The target is a glycosyl transferase family 28 C-terminal domain-containing protein from Eubacteriales, possibly one domain of it: MIFVTLGTQKFQMNRLVQAVDRLAAQCKESFYIQTGNSSYRPKHCEYMKFLNSEEYLQKITECSVLITHAGVGSIVSGLQADKPVIVVPRLAKYREHVDDHQRDIAEAFAQKHCVRCCMDLENLEEDIQRAKKEVFEPLDEKGGNVENIILDFMNMFSEP

The starting minibinder is: SGILPKEFFDTAEEHITDYKMSGDKEELKRNLKKAFKKYKSKMGPWRRKLLDLIEKEANDKLN

The predicted pose of the binder on its target:
């Protein structure tokens, strides 16, 4: 099962939900989508708007791949569960957020080789197959990744 | 020992987004202070030290 999480942002990200739904219609892979505030209702996937902490942890534990928006909490949760993580940043041009700060977060984690960044959803199926085979750098909790976590959090303060 | 609290980051991101829309810096400072206090009380010493560092960086950026 592939777990897809859009977080709890008040903005729409139907672009991702629709892309996943199209793959679910074409592939035998099972998807579960936490859609948040996005209004598109998947036709070929199980979904919920919001998950409590226990439900979220169950989906992370069960999944073979996590696909997530570029929220720091969602990324870190996947990395700490030793899951392959694909990050699709929310972009202001699609009205998915007030600015492009999630792009900076996604790039920072991708540059450390902790995640795979998907900037073009036409590549999503390929990115899923690559993520299953890829050896990612672990999140180092002894302090090696502390600076990166602080930097990524600070990117949320970026001015438009 | 354990994981960074996803709930802290989700809460902080919501407050920062609200600030980017409203411009109310003092409300952001109050809300972040509450979030740091709430989530640090739920952590062991290592995670608490990490949140102390994050709080310091956030305070420096807001001033």
């Amino acid at each position: 099962m592939i777990f897809v999480t859009l977080g709890t942002q008040k903005f729409q990200m139907n672009r991702l939900v629709q892309a996943v739904d199209r793959l679910a219609a074409q592939c035998k892979e099972s998807f579960y989508i936490q859609t948040g505030n996005s209004s598109y209702r998947p036709k070929h996937c199980e979904y919920m708007k919001f998950l409590n902490s226990e439900e979220y942890l169950q989906k992370i534990t069960e999944c073979s791949v996590l696909i997530t928006h570029a929220g720091v909490g969602s990324i870190v949760s996947g990395l700490q569960a030793d899951k392959p993580v694909i990050v699709v940043p929310r972009l202001a041009k699609y009205r998915e957020h007030v600015d492009d700060h999630q792009r900076d977060i996604a790039e920072a984690f991708a540059q450390k080789h902790c995640v795979r960044c998907c900037m073009d959803l036409e590549n999503l199926e390929e990115d899923i197959q690559r993520a299953k085979k890829e050896v990612f750098e672990p999140l180092d909790e002894k302090g090696g990744n502390v600076e990166n976590i602080i930097l990524d959090f600070m990117n949320m303060f970026s001015e438009p | 020992s354990g994981i960074l609290p996803k709930e802290f980051f989700d809460t902080a991101e919501e407050h920062i987004t609200d600030y980017k829309m409203s411009g109310d810096k003092e409300e952001l400072k109050r809300n972040l202070k509450k979030a740091f206090k709430k989530y640090k009380s739920k952590m062991g010493p290592w995670r608490r030290k990490l949140l102390d560092l994050i709080e310091k960086e956030a305070n420096d950026k807001l001033n």

The site combines a nonpolar stretch of target helix, from Val146 to Phe157, with a patch around Val72 and Gly73 and a more polar loop at His97 to Asp99. The binder meets it mainly with helices 1 and 3. All structures and outcomes here come from computation, and none from measurement. Each design is compared with the template, the best design up to that point.

The first design makes the change I3Y in helix 1, where the binder's Ile3 rests against target Gln80. Introducing I3Y is predicted to keep affinity about the same. The tyrosine finds no lasting partner, so its larger ring seems to add little here. The starting design remains the template.

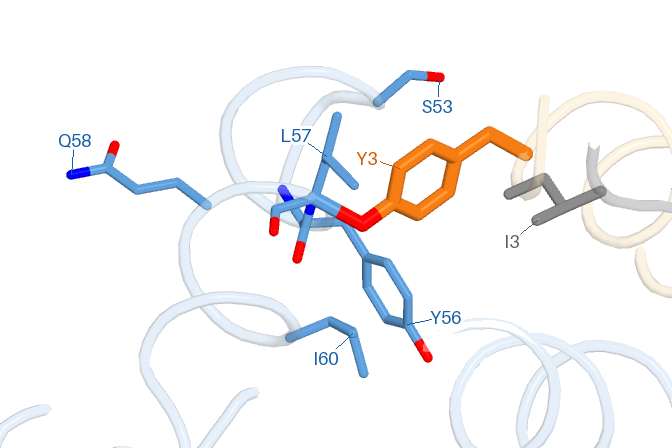
I3Y, with the old binder laid onto the new pose, showing the old side chain in gray, the new one in orange, and target Ser53, Tyr56 and Leu57 in blue. Here and below, any dashes link polar atoms that lie close in one sampled model; the description keeps to bonds found in a majority of the models.

F9W enlarges the binder's Phe9, a helix 1 residue lying against target Val72, Gly73, Ile149 and Phe153. Here's what F9W does in the prediction: it lowers affinity. The complex has no reliable pose, but the indole may be too bulky for the space between these target segments.

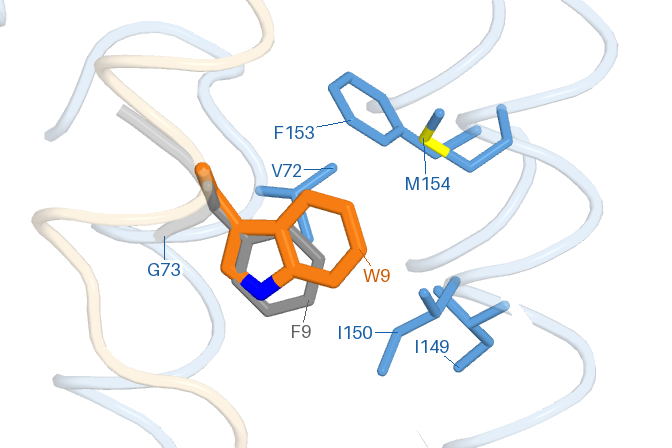
F9W with target Val72, Gly73, Ile149 and Phe153.

F8M replaces the neighboring binder residue, Phe8, which touches target Phe153. F8M likely disfavors complex formation, as modelled. The methionine's contacts are uncertain, though a flexible chain could be a poor substitute for one aromatic ring meeting another.

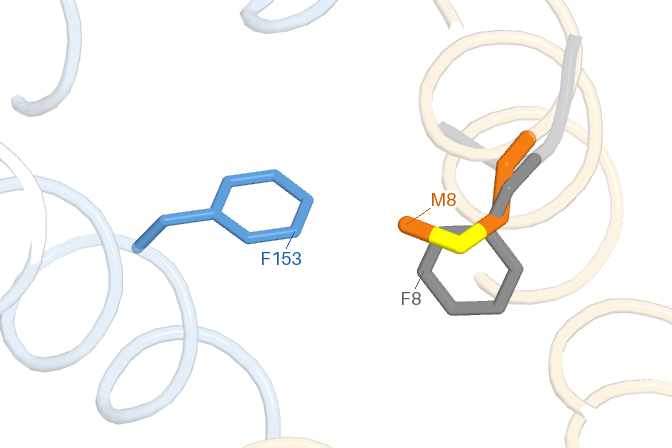
F8M beside target Phe153.

F9T puts a small polar residue where the binder's ring meets target Val72, Gly73, Ile149 and Phe153. Think of F9T as a downgrade to predicted binding. No dependable pose emerges, and threonine probably covers too little of this nonpolar surface.

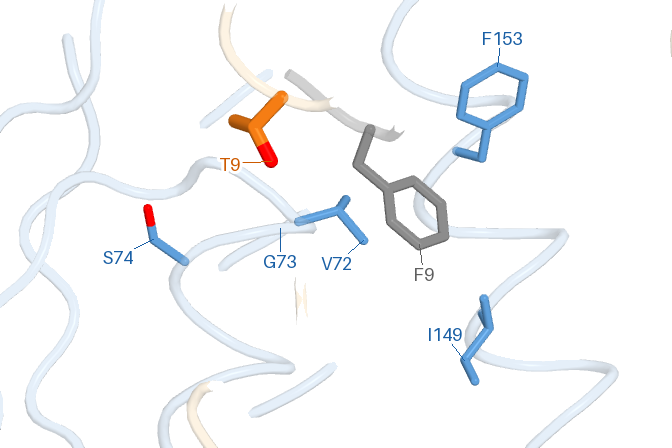
F9T laid onto the template's pose, with target Val72, Gly73, Ile149 and Phe153.

E14D/W46R changes the binder's Glu14, which has no regular target contact, and Trp46 in helix 3, which grazes target Val146. The pair appears to improve computed binding. Asp14 only brushes target Gln9, Arg46 holds no contact, and binder Phe9 loses touch with target Ile149. These contacts do not explain the gain, and neither change can be credited alone. Both enter the template.

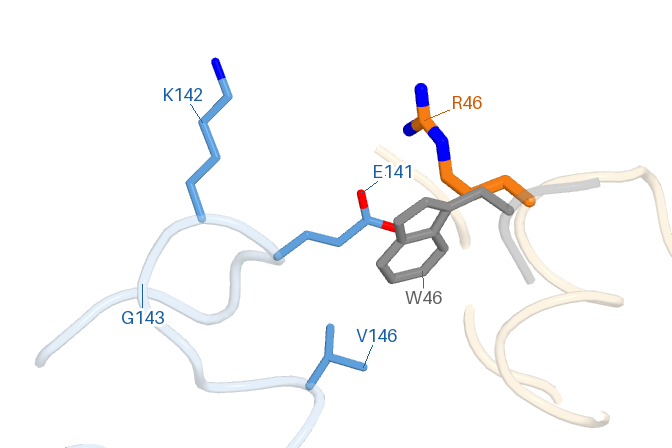
W46R with target Glu141, Lys142 and Val146.

F9V/L62E alters the binder's Phe9, now on target Val72, Gly73 and Phe153, and its Leu62, which meets target Phe157 from the end of helix 3. Introducing F9V/L62E sharply lowers predicted affinity. The binder cannot be placed with confidence. Losing the ring, putting a charge beside target Phe157, or both could be responsible.

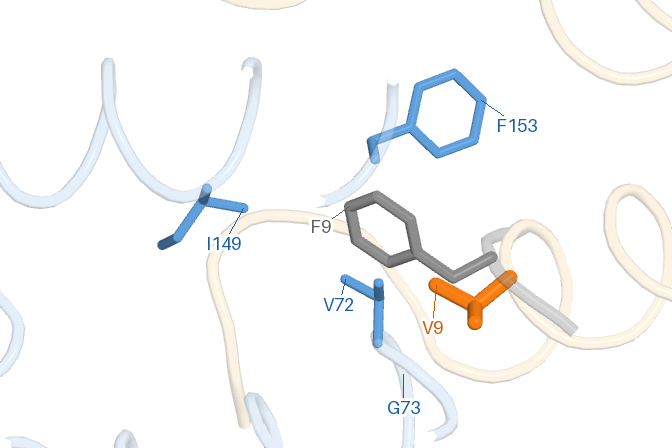
F9V laid onto the template's pose, with target Val72, Gly73 and Phe153.

F9I changes only the binder ring that lies on target Val72, Gly73 and Phe153. Here's what F9I does to this binder: it greatly reduces modelled affinity. Again there is no trustworthy pose. Nonpolar character alone seems insufficient, perhaps because a branched chain lacks the reach and flat face of phenylalanine.

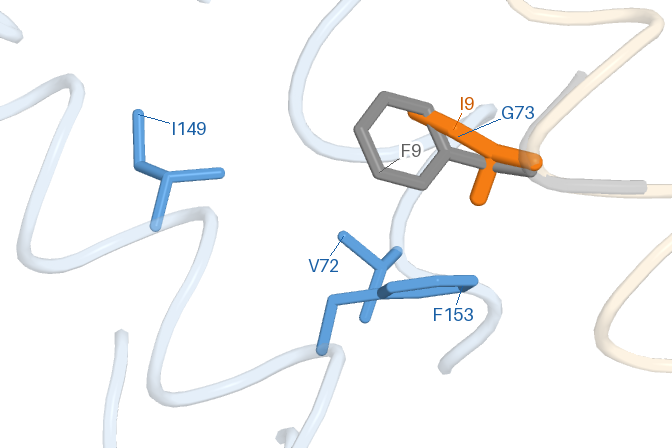
F9I with target Val72, Gly73, Ile149 and Phe153.

E13T shortens the binder's Glu13, which lies against target Met156 from the middle of helix 1. E13T likely disfavors complex formation, and by a wide computed margin. Its new contacts are unresolved. Threonine gives up both length and charge and is less suited to a helix, any of which might matter.

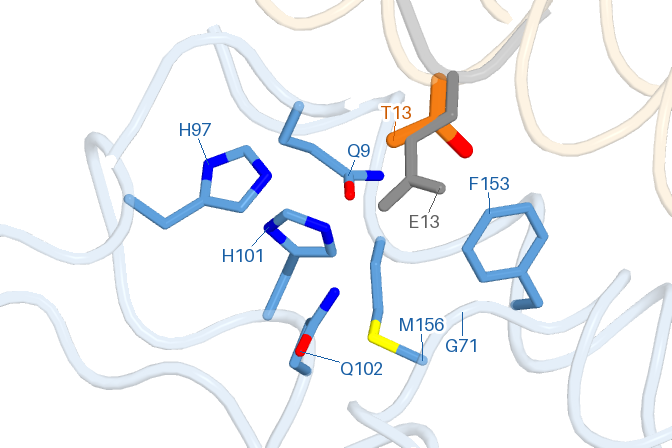
E13T with target His97, His101, Gln102 and Met156.

E57L replaces the binder's Glu57, which leans on target Ile150 and Met154 from helix 3. Think of E57L as roughly neutral for predicted binding. Leucine touches the same residues, suggesting that the carbon portion of glutamate already serves here. The template keeps Glu57.

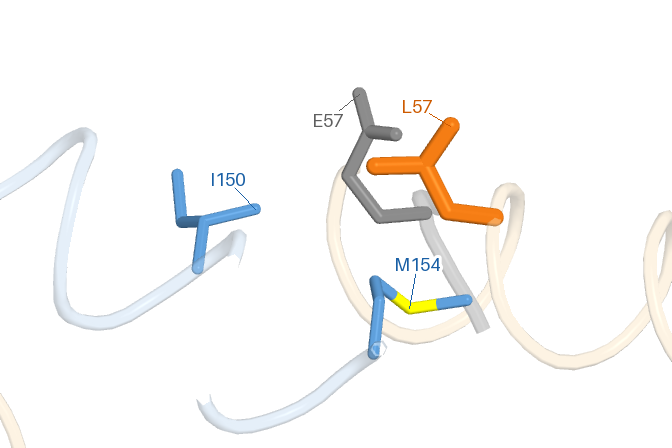
E57L with target Ile150 and Met154.

K6S/K20F removes two lysines from helix 1. Binder Lys6 lies along target Tyr56 and Gly73, while binder Lys20 touches target Val98, forms a salt bridge with Asp99 and hydrogen bonds to the backbone of Met156. The pair appears to impair modelled binding severely. No firm pose results. Phenylalanine cannot make either polar link, a plausible cause, although shortening binder Lys6 may also contribute.

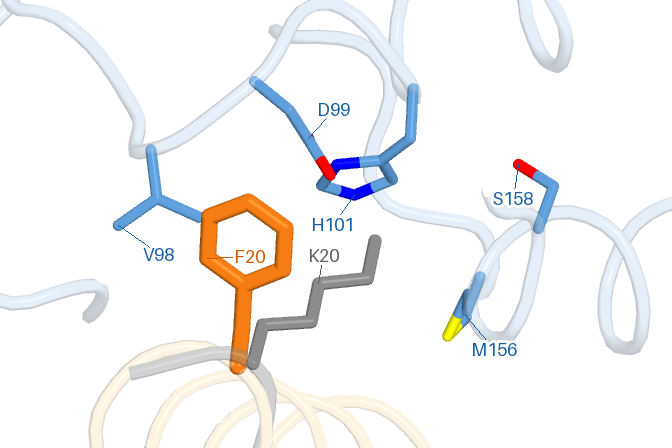
K20F laid onto the template's pose, with target Val98, Asp99 and Met156.

I3Y returns, now on the template carrying E14D/W46R, where binder Ile3 still touches target Gln80. Introducing I3Y here raises predicted affinity greatly. The tyrosine lies against target Val76, Leu139 and Ile149 and hydrogen bonds to Asp152. Binder Glu13 also gains a hydrogen bond to target His101, and binder Phe9 and Leu50 reach target Met156 and Ile149, respectively. A ring with a polar tip plausibly suits this mixed surface, though the earlier neutral result shows that its value depends on the rest of the binder. This design becomes the template.

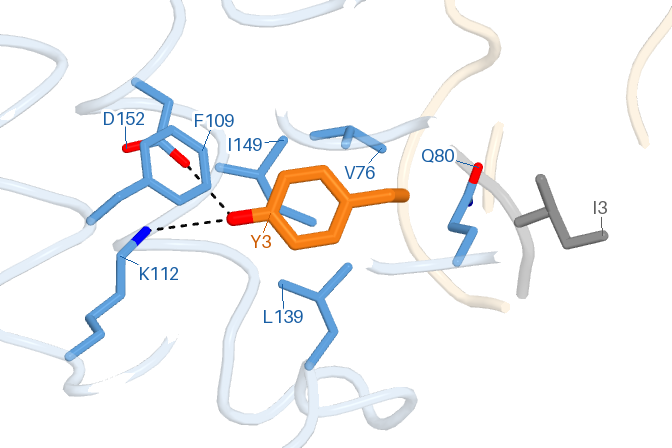
I3Y, with the old binder laid onto the new pose, among target Val76, Leu139, Ile149 and Asp152.

Y3M exchanges that tyrosine, with its contacts to target Val76, Leu139, Ile149 and Asp152, for methionine. Here's what Y3M does: it lowers expected affinity. Binder Met3 has no settled contact, and the link from binder Glu13 to target His101 disappears amid other shifts. The tyrosine may help seat helix 1 as a whole, and it stays.

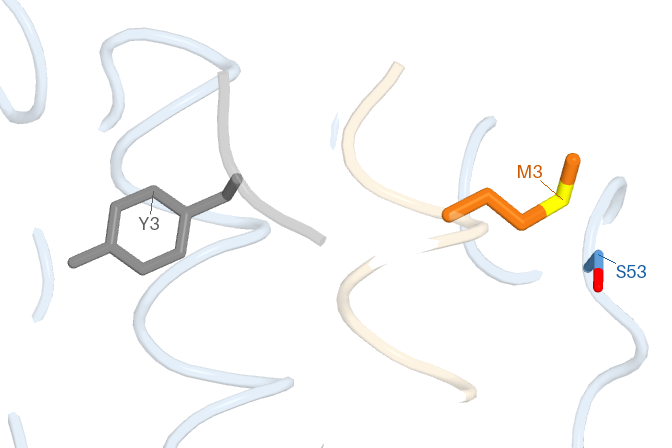
Y3M, with the old binder laid onto the new pose, and target Ser53.

M21E/L53K puts charges at binder Met21, which touches target Lys10 and Val98, and binder Leu53, which skims target Val146 and Ile150. By prediction, the pair likely disfavors complex formation. Glu21 keeps target Val98 and forms a salt bridge with Lys10, but Lys53 has no steady partner, and binder Tyr3 loses target Leu139, Ile149 and Asp152. The new bridge apparently cannot offset the losses, for which either change could be responsible.

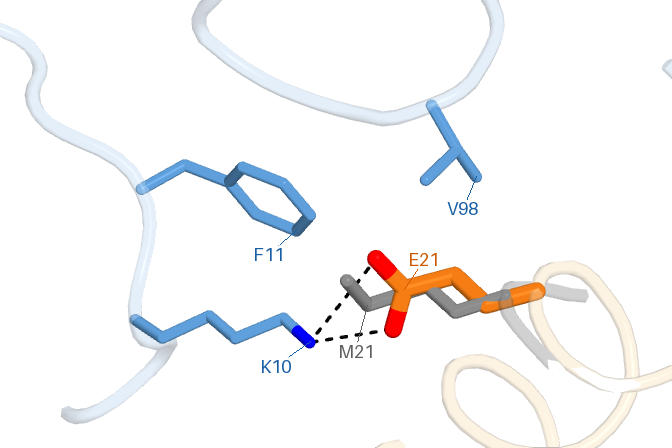
M21E with target Lys10, Phe11 and Val98.

E57R/K61I alters helix 3, where binder Glu57 meets target Ile150 and Met154, and binder Lys61 meets target Met154 and Phe157. Think of this pair as a downgrade to computed binding. Ile61 keeps the lysine's partners, whereas Arg57 shifts to target Leu151. Among other rearrangements, binder Tyr3 loses its bond to target Asp152 and binder Phe8 leaves target Phe153. The cost may come from this altered seating, but the two changes cannot be separated.

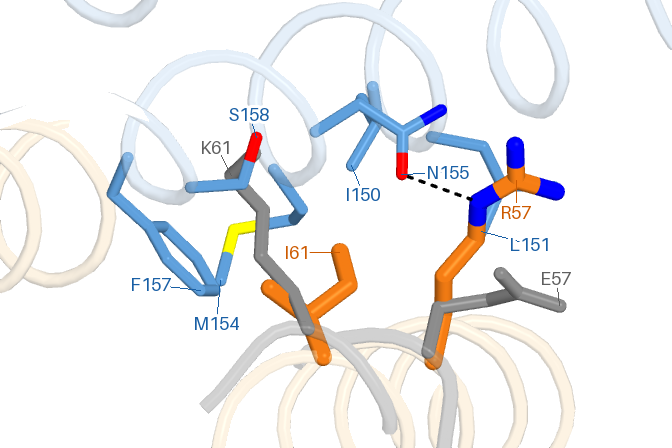
E57R/K61I with target Ile150, Leu151, Met154 and Phe157.

E13Y places a ring at binder Glu13, which now hydrogen bonds to target His101 and touches Met156. E13Y appears to impair predicted binding heavily. The pose is too uncertain to read contacts from. Since a smaller and a larger replacement both fare badly, the position probably depends on glutamate's particular reach and acidic tip.

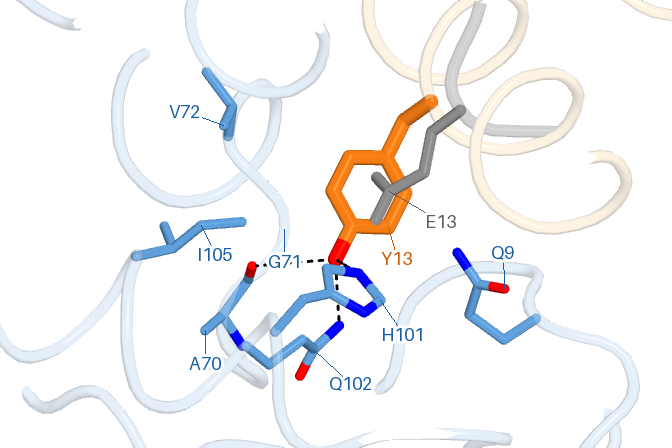
E13Y with target Val72, His101 and Gln102.

I54M changes binder Ile54, set against target Ile150 and Phe153 in helix 3's part of the interface. Introducing I54M leaves modelled affinity about where it is. Methionine keeps target Phe153 and trades Ile150 for Ile149, while binder Phe36 gains the contact with target Phe153 that binder Phe8 loses. These exchanges seem to cancel, and the template keeps Ile54.

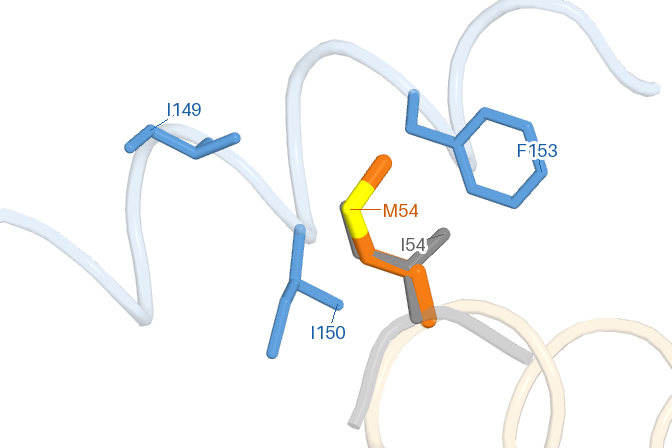
I54M with target Ile149, Ile150 and Phe153.

P5L replaces binder Pro5, which sits early in helix 1 without a consistent target contact. Here's what P5L does to this binder: it raises predicted affinity. Leu5 settles on target Val76, and binder Tyr3 moves from target Val76, Leu139 and Ile149 to Ser53, Tyr56 and Leu57. The gain could reflect the new nonpolar contact, the relocated tyrosine or a backbone freed from proline's constraint. P5L joins the template.

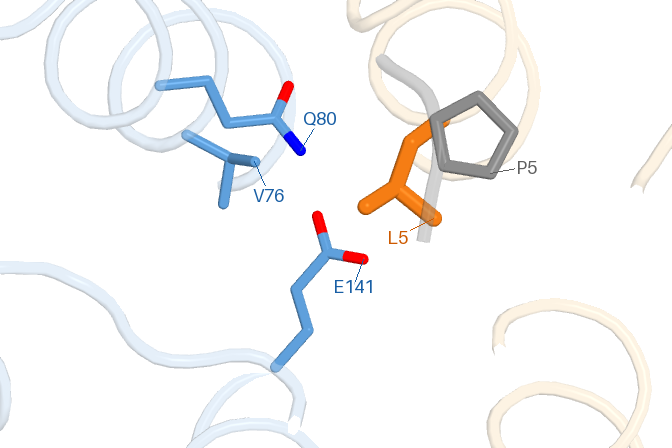
P5L with target Val76, Gln80 and Glu141.

K34E/L53E introduces acids at binder Lys34, in helix 2 with no stable target contact, and binder Leu53, which now rests on target Ile150. The pair likely leaves complex formation about unaffected, as computed. Glu34 remains unengaged, and Glu53 only grazes target Val146 and Ile150, suggesting that both positions are peripheral. Neither change is kept.

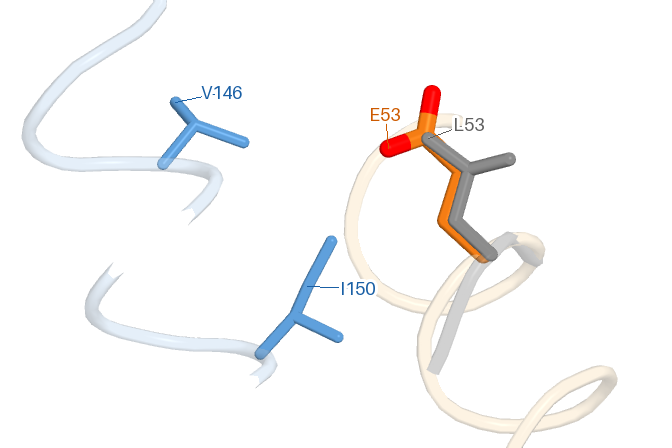
L53E with target Val146 and Ile150.

The best design overall carries I3Y/P5L/E14D/W46R and is predicted to bind far better than the start: SGYLLKEFFDTAEDHITDYKMSGDKEELKRNLKKAFKKYKSKMGPRRRKLLDLIEKEANDKLN

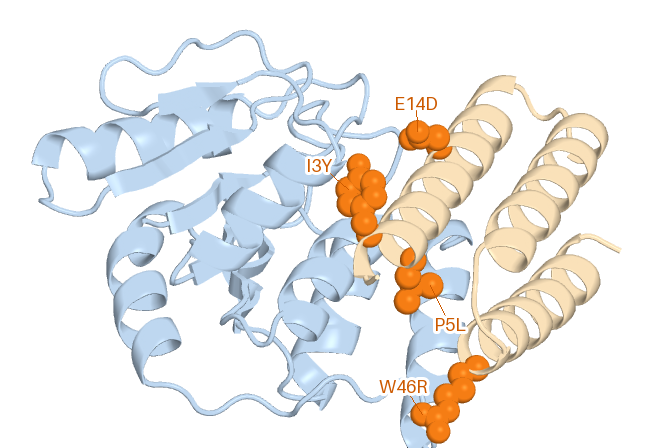
The whole final complex, with the target in pale blue, the binder in pale orange and the I3Y/P5L/E14D/W46R side chains as orange spheres.

The predictions favor a binder whose helix 1 combines aromatic packing with long polar side chains. They prefer phenylalanine at binder position 8, against target Phe153, and at position 9, against target Val72, Gly73, Phe153 and Met156. Glutamate is preferred at 13, within reach of target His101. Binder Lys6, beside target Tyr56, and binder Lys20, paired with target Asp99, are worth keeping, although they are only tested together. Near the N terminus, the predictions favor leucine at 5 and tyrosine at 3, with the tyrosine's benefit seen only once E14D/W46R is present.

Helix 3 covers the target's nonpolar stretch through binder Leu50, Ile54, Glu57, Lys61 and Leu62, and looks more tolerant, accepting methionine at 54, leucine at 57 and glutamate at 53. The predictions argue against larger, smaller or branched replacements at 9, methionine at 3 or 8, and threonine or tyrosine at 13. They also disfavor K6S/K20F, F9V/L62E, M21E/L53K and E57R/K61I as pairs. A new local contact, even a salt bridge, can come with losses elsewhere, so each change is best judged across the whole interface.